A binder for this site on a zinc ribbon domain-containing protein from Micrococcales has to reconcile two kinds of chemistry. Aromatic and aliphatic side chains lie close to acids, amides and lysines, and covering the first group risks stripping water from the second.

Target sequence: MPPEDTRTNICPNCGAELKKVPGAKTKCPSCSRYIFVRTDPRINARSIVGEDHLEEVDDAIAVANGTWAARKAEKEHRARAVSALTKQFGTMPNQADVNWRTWNEDFLTAAVKRDTNTMFAASWKMVEQLGRERRYTDAVAIAARGIVMNWVDFDHEVLPAWTDSITKAIKSGISLTEARDLFVTGAAAVAVIPKYKVDVDRVWQDVVKALGT

Starting binder, a 94-residue minibinder: MFFDIDEFDDLGDFIDFVKKDIKEIKKILSDDKVLNSLSNDEIQKIIKKLFHILAKLELVKRRQANPEELEEFIKEIKKLIRILFKVLKKRAKE

The two are predicted to dock like this:
Amino acid sequence: MPPEDTRTNICPNCGAELKKVPGAKTKCPSCSRYIFVRTDPRINARSIVGEDHLEEVDDAIAVANGTWAARKAEKEHRARAVSALTKQFGTMPNQADVNWRTWNEDFLTAAVKRDTNTMFAASWKMVEQLGRERRYTDAVAIAARGIVMNWVDFDHEVLPAWTDSITKAIKSGISLTEARDLFVTGAAAVAVIPKYKVDVDRVWQDVVKALGT
Amino acid sequence: MFFDIDEFDDLGDFIDFVKKDIKEIKKILSDDKVLNSLSNDEIQKIIKKLFHILAKLELVKRRQANPEELEEFIKEIKKLIRILFKVLKKRAKE
Repeated sequence: MPPEDTRTNICPNCGAELKKVPGAKTKCPSCSRYIFVRTDPRINARSIVGEDHLEEVDDAIAVANGTWAARKAEKEHRARAVSALTKQFGTMPNQADVNWRTWNEDFLTAAVKRDTNTMFAASWKMVEQLGRERRYTDAVAIAARGIVMNWVDFDHEVLPAWTDSITKAIKSGISLTEARDLFVTGAAAVAVIPKYKVDVDRVWQDVVKALGT
Repeated sequence: MFFDIDEFDDLGDFIDFVKKDIKEIKKILSDDKVLNSLSNDEIQKIIKKLFHILAKLELVKRRQANPEELEEFIKEIKKLIRILFKVLKKRAKE
């Protein structure tokens, strides 16, 4: 049975009238809360969903499509990160810190499993998050993970997007020598995978060449 | 911002964009006149976009009961990245 389309132009969070029926995630101009479009399997209907009900609907979708175990594990993973960060710092962590911690744990778990694709994806997301926070020095060791993996996997290529964090960290006040030391630390994190156990000085030479120094 | 990864409709829209981007990049690579008109910076931006998509696909894949289609997209994107790097390497020798 195809689902019925029950979407309206009424914000599910605040009740305000919208210019059009939402076709995708959008921000309500009246309340600034997000509106989501979901096909809710519990009622077999395409509907708009407010922030307060999104988790319930997404849980139902995961049950219906057989992905609940994965979703539950992800929720528990994030909950553990929240609990650990709250204990460590004494306050509720922001989403960026939770994201960073969960991705770093994903990286470490993937390394044990030798899942190099997940190691790469987690590192990419961590560098992006640190860049948005302007934490460029912290990003150097994480970027080093991706640089080494790409250097090995893509015929010794160094992608400028990965070196951007290093350039910005140097501009923010660290020396090239300090950046190298952070790079060596990050390279060690991927060296648990035999193909990534490389001559780090050789990779660093290619990085410095890409930086133009 | 990170919540976008967990949205199912957003994921479906993402996959449609991935298919479209792959098709467009293949079209560029099949036409030497178009490819030769792109600067190194433009090619590097395409490579960066592909790595971004690759990272998102890996994270989405672990939520799928049957990840085989996503694994094929990942393989295809890696192939496109290798071709684009070869273009840049060839230009650097000239």

The binder's helix 3 lies along the target's helical F120, A121 and W124, its helix 4 meets the target loop carrying F154, E157 and L159, and its N-terminal loop reaches toward target K25 and R38. All structures and effects on binding here are computed, so they are plausible estimates rather than measurements. Each mutant is built on the reference, the best design so far, and compared with it.

## Mutant 1: E7D and F85Y

Consider E7D with F85Y. Relative to the reference, predicted affinity is sharply lowered. Binder E7 rests against target K25, and binder F85 against target F154, E157 and L159, but the mutant cannot be placed reliably. A shortened acid or a hydroxyl in a greasy spot could be responsible. Neither swap is kept.

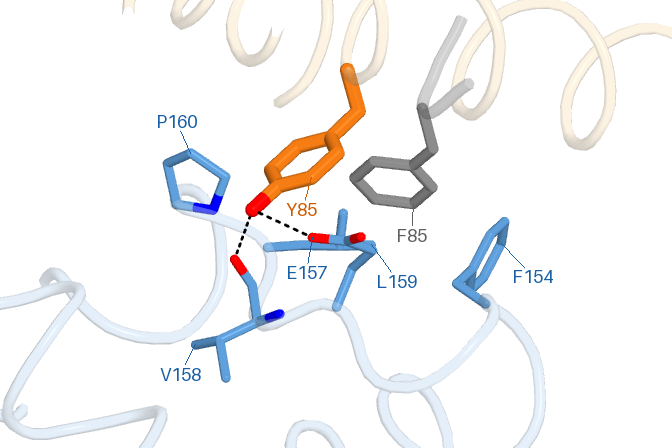
F85Y beside target F154, E157, L159 and P160, with the old side chain gray, the new one orange and target residues blue. In every panel, a dashed line is a polar contact in that particular model; the discussion ignores those that don't recur across predictions.

## Mutant 2: I47W and K89R

I47W with K89R is predicted to reduce affinity greatly. In the reference, helix 3's I47 touches target L159, while helix 4's K89 pairs with target D155 and E157. Again no dependable bound structure emerges. Arginine keeps the charge, making tryptophan's bulk the more tempting but unproven suspect. The reference stands.

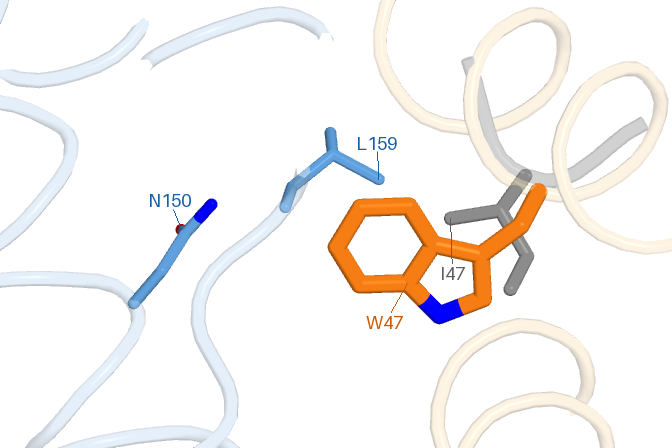
I47W near target N150 and L159, with the mutant laid onto the earlier pose.

## Mutant 3: F8N and E58Y

The binder is changed by F8N and E58Y, and the predicted result is stronger binding. Loop position 8 has no lasting contact either way. On helix 3, Y58 preserves the glutamate's hydrogen bond to target N117 and contact with A121, and also reaches target F120. A ring plausibly suits that neighbor better than a carboxylate. The pose shifts, costing binder K78 and K89 some polar contacts. Both swaps enter the reference.

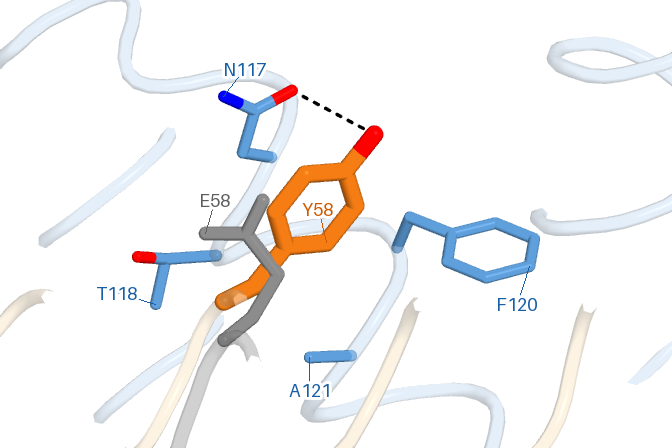
E58Y beside target N117, T118, F120 and A121.

## Mutant 4: I5E and K89W

With I5E and K89W, the modelled complex seems more loosely bound. The loop's new E5 only grazes target K25, and W89 gives up the lysine's faint contact with target E157. As the pose moves, binder I47 leaves target L159 and binder F85 leaves target F154, despite gains elsewhere. Neither new side chain finds a firm partner, and both are dropped.

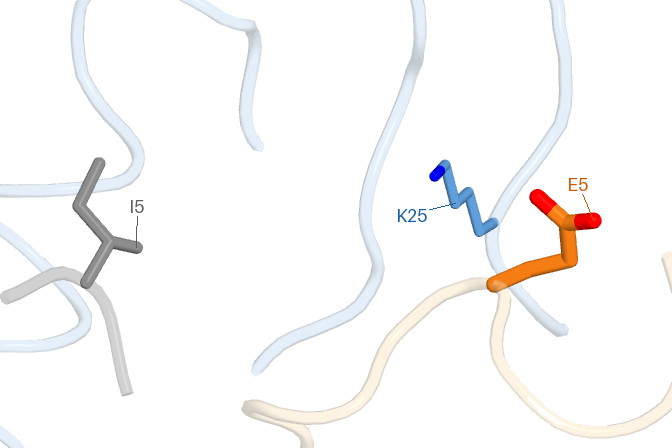
I5E near target K25, with the old binder laid onto the new pose.

## Mutant 5: I5F and K78H

For this binder, I5F with K78H is expected to hinder binding. F5 gains contact with target A24, but on helix 4 the shorter H78 only brushes target F154, which the lysine lay against. Lysine's long hydrocarbon stem may matter here, since new hydrogen bonds from the binder's loop to target R38 and T39 do not rescue the mutant. It is set aside.

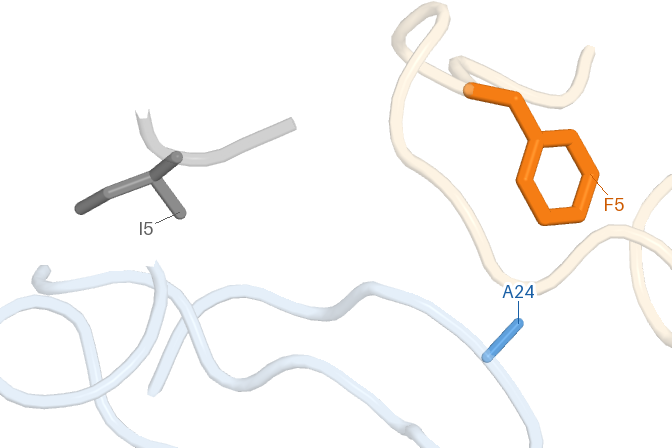
I5F near target A24, with the old binder laid onto the new pose.

## Mutant 6: I5V and F85V

It seems from the prediction that I5V with F85V is unfavorable to binding. Position 5 stays clear of the target. V85 still meets target E157 and L159 but falls short of F154, and binder I47 loses target L159. Valine probably covers this loop less well than a ring does. The reference is unchanged.

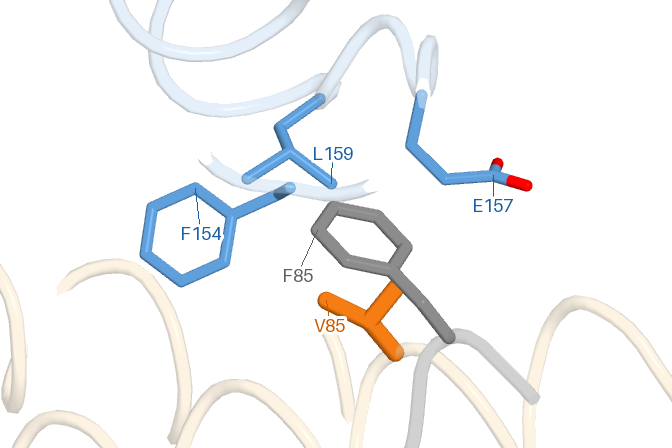
F85V beside target F154, E157 and L159.

## Mutant 7: D4N and F51M

Consider D4N with F51M. Computed affinity falls below that of the reference. N4 picks up a contact with target K25. On helix 3, F51 sits among target F120, W124, N150, F154 and L159; methionine trades N150 and F154 for W162. A flexible chain may fill this aromatic cluster less well than a flat ring, although the lost charge at position 4 could contribute. Neither swap stays.

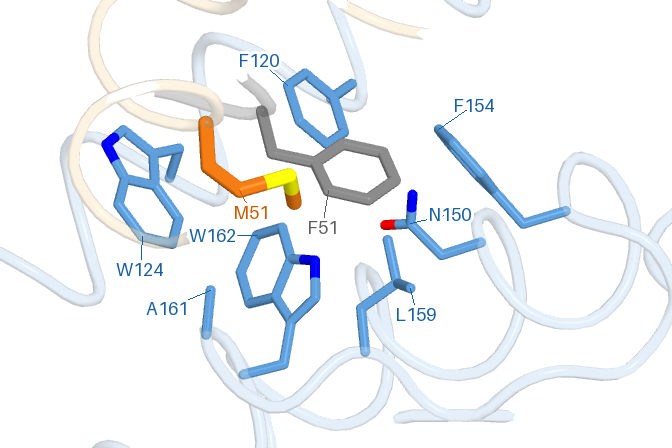
F51M among target F120, W124, N150, F154, L159 and W162.

## Mutant 8: Y58R and K61H

Y58R with K61H is predicted to preserve affinity. R58 keeps the hydrogen bond to target N117 and the contact with F120, loses A121, and forms a salt bridge with target D153. Nearby, binder H61 settles against target N117. The pose shifts, and helix 3 loses contacts with target L159, P160 and A161. Gains and losses apparently cancel, so the reference remains.

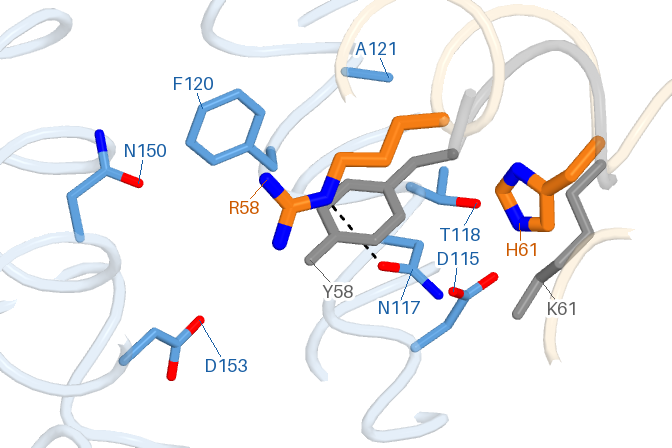
Y58R and K61H near target N117, F120, A121 and D153.

## Mutant 9: I5V and F85A

The binder is changed by I5V and F85A, and binding is predicted to weaken. V5 again touches nothing consistently. A85 retains only a glancing contact with target L159, and binder F51 slips from target F154 toward A161 and W162. This supports a need for bulk at 85, although the valine and alanine mutants both carry I5V. Both swaps are discarded.

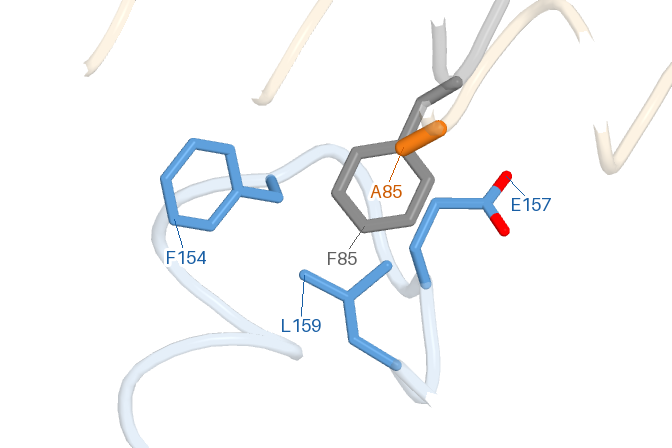
F85A beside target F154, E157 and L159.

## Mutant 10: D4P and R63Q

With D4P and R63Q, the modelled complex seems about as tightly bound. Position 4 stays off the target. Q63, on helix 3, still touches target A70 but gives up the salt bridge with E74. That pair may be worth little, or may be offset as the pose shifts and binder N8 reaches target F36 and R38. The reference is retained.

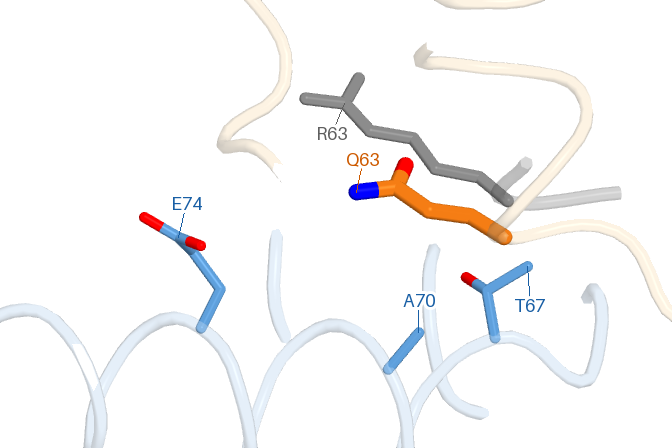
R63Q near target T67, A70 and E74.

## Mutant 11: Q44N and Y58I

For this binder, Q44N with Y58I is predicted to help binding. On helix 3, the shorter N44 still rests on target P160. I58 covers target N117, F120 and A121 without tyrosine's hydrogen bond, while binder K78 now bonds to N117 and binder L54 joins in against F120. Hydrocarbon contact with F120, which tyrosine and arginine also supply, may count for more at 58 than hydrogen bonding. The pair is carried forward, with the credit shared.

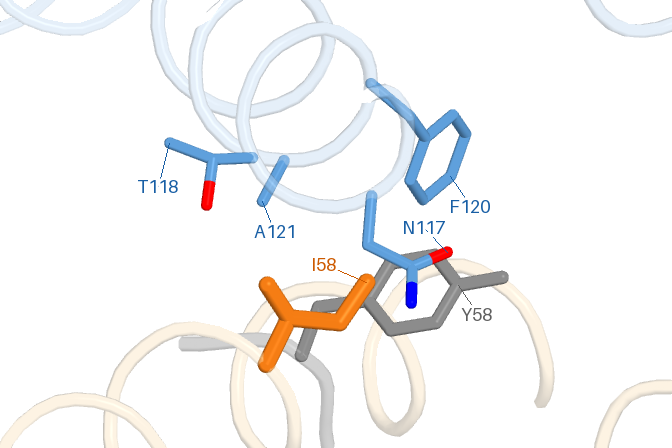
Y58I beside target N117, T118, F120 and A121.

## Mutant 12: I47H and I74S

It seems that I47H with I74S is unfavorable to predicted binding. H47 leaves target L159 for P160 and A161, and S74, on helix 4, loses a marginal contact with target N117. In the shifted pose, binder L54 parts from target F120, and binder K48 pairs with target D164 but approaches the like-charged K168. Exchanging hydrophobic side chains for polar ones may unsettle the helices. Neither is adopted.

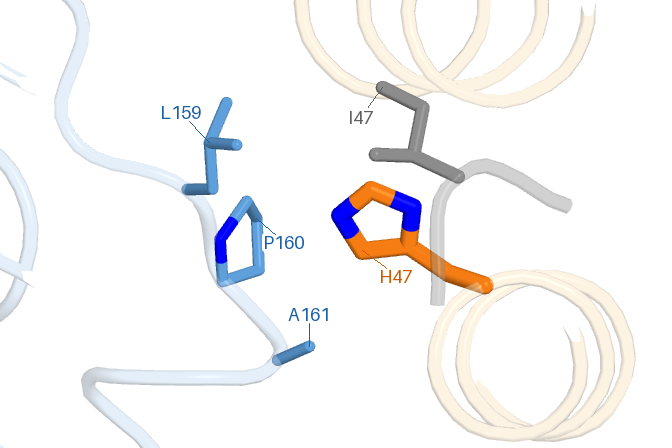
I47H beside target L159, P160 and A161.

## Mutant 13: L59I and R82E

Consider L59I with R82E. Predicted affinity is essentially level with the reference. Helix 3's I59 keeps target K125 but loses A121. Helix 4's E82 forfeits the hydrogen bond to the backbone of target D153 and most contact with F154. New polar links, from binder N44 to the backbone of target A161 and from binder K48 to target D164, may compensate. The reference stays.

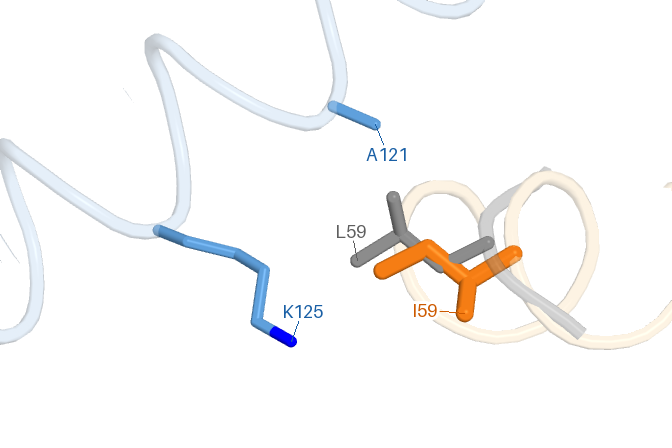
L59I beside target A121 and K125.

## Mutant 14: F51V and L59A

F51V with L59A is predicted to cut affinity severely. V51 keeps target F120 and W124 and gains A161, but no longer reaches N150, F154 or L159. A59 loses target A121 and scarcely meets K125. Shrinking both side chains probably leaves helix 3 poorly seated, though their separate costs are unknown. The mutant is abandoned.

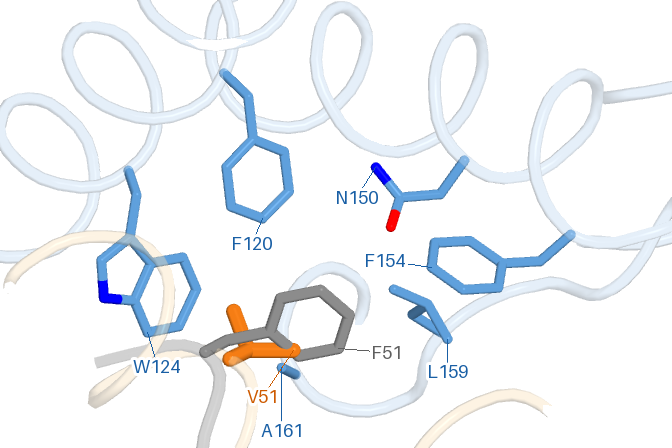
F51V among target F120, W124, N150, F154, L159 and A161.

## Mutant 15: D6W and F17L

The binder is changed by D6W and F17L, with no net effect expected on binding. The loop's W6 exchanges a salt bridge with target R38 for a faint touch on target K125, and helix 1's L17 loses target A24. The contacts do not explain why these losses cost so little. Neither swap is kept.

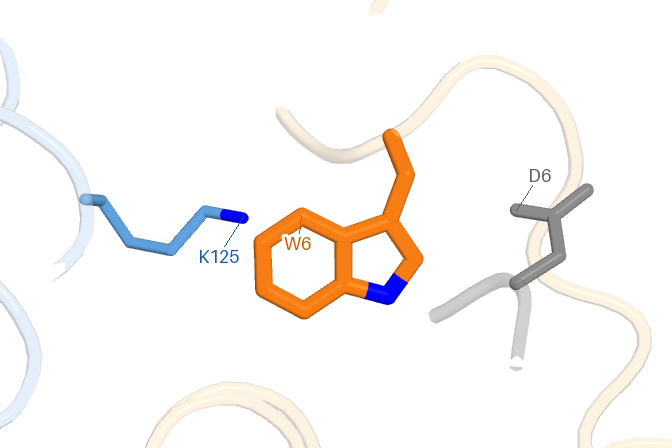
D6W near target K125, with the old binder laid onto the new pose.

## Mutant 16: G12V and L88F

With G12V and L88F, the modelled complex seems more tightly bound. V12 makes no steady contact, though replacing glycine might stiffen helix 1. On helix 4, F88 reaches target P160, which leucine did not, and aromatic rings pack well against proline. Binder D10 gains hydrogen bonds to target T39, while binder F51 loses target N150 and F154 and binder I47 loses target L159. Either swap could drive the gain, and both are kept.

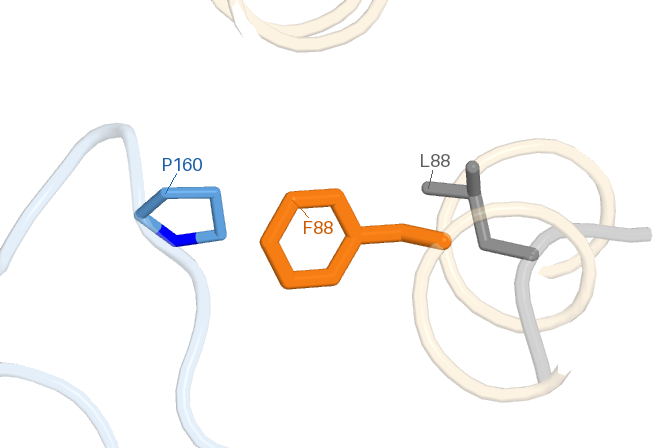
L88F beside target P160.

## What this target wants

Mutant 16 is the best design overall. It combines F8N, G12V, Q44N, E58I and L88F, has a confidently modelled interface, and is predicted to bind far better than the starting design.

Final binder: MFFDIDENDDLVDFIDFVKKDIKEIKKILSDDKVLNSLSNDEINKIIKKLFHILAKLILVKRRQANPEELEEFIKEIKKLIRILFKVFKKRAKE

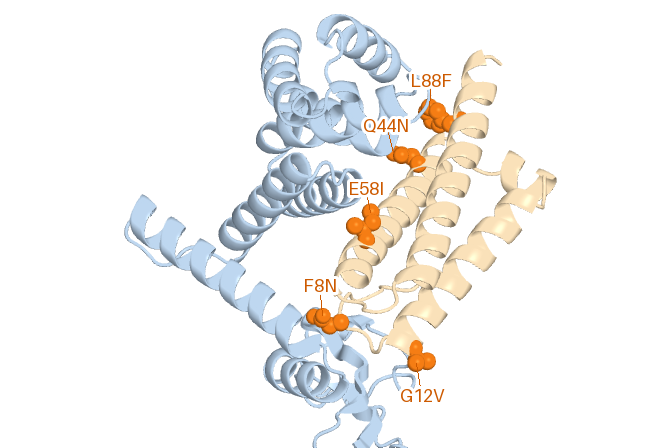
The whole final complex, with the target pale blue, the binder pale orange and side chains that differ from the start as orange spheres.

The predictions favor a hydrophobic center on the binder's helix 3: phenylalanine at 51 against target F120, W124 and L159, isoleucine at 58 over target F120 and A121, and a leucine-sized residue at 59 beside target K125. On helix 4, they favor phenylalanines at 85 and 88 against the target's E157 to P160 stretch. Because the swaps come in pairs, these preferences are inferred.

Polar side chains line the rim of the final model. Binder N44 and K48 meet target D164, binder H52 bonds to target E128, binder K78 bonds to target N117, and the acidic N-terminal region faces target K25, R38 and R46. Individual salt bridges at binder positions 6 and 63 look negotiable.

The predictions argue against shrinking 51 or 85. They also suggest caution with tyrosine at 85, alanine at 59, histidine at 78, and replacing I5, I47 or K89, all of which appear only in mutants computed to bind more weakly.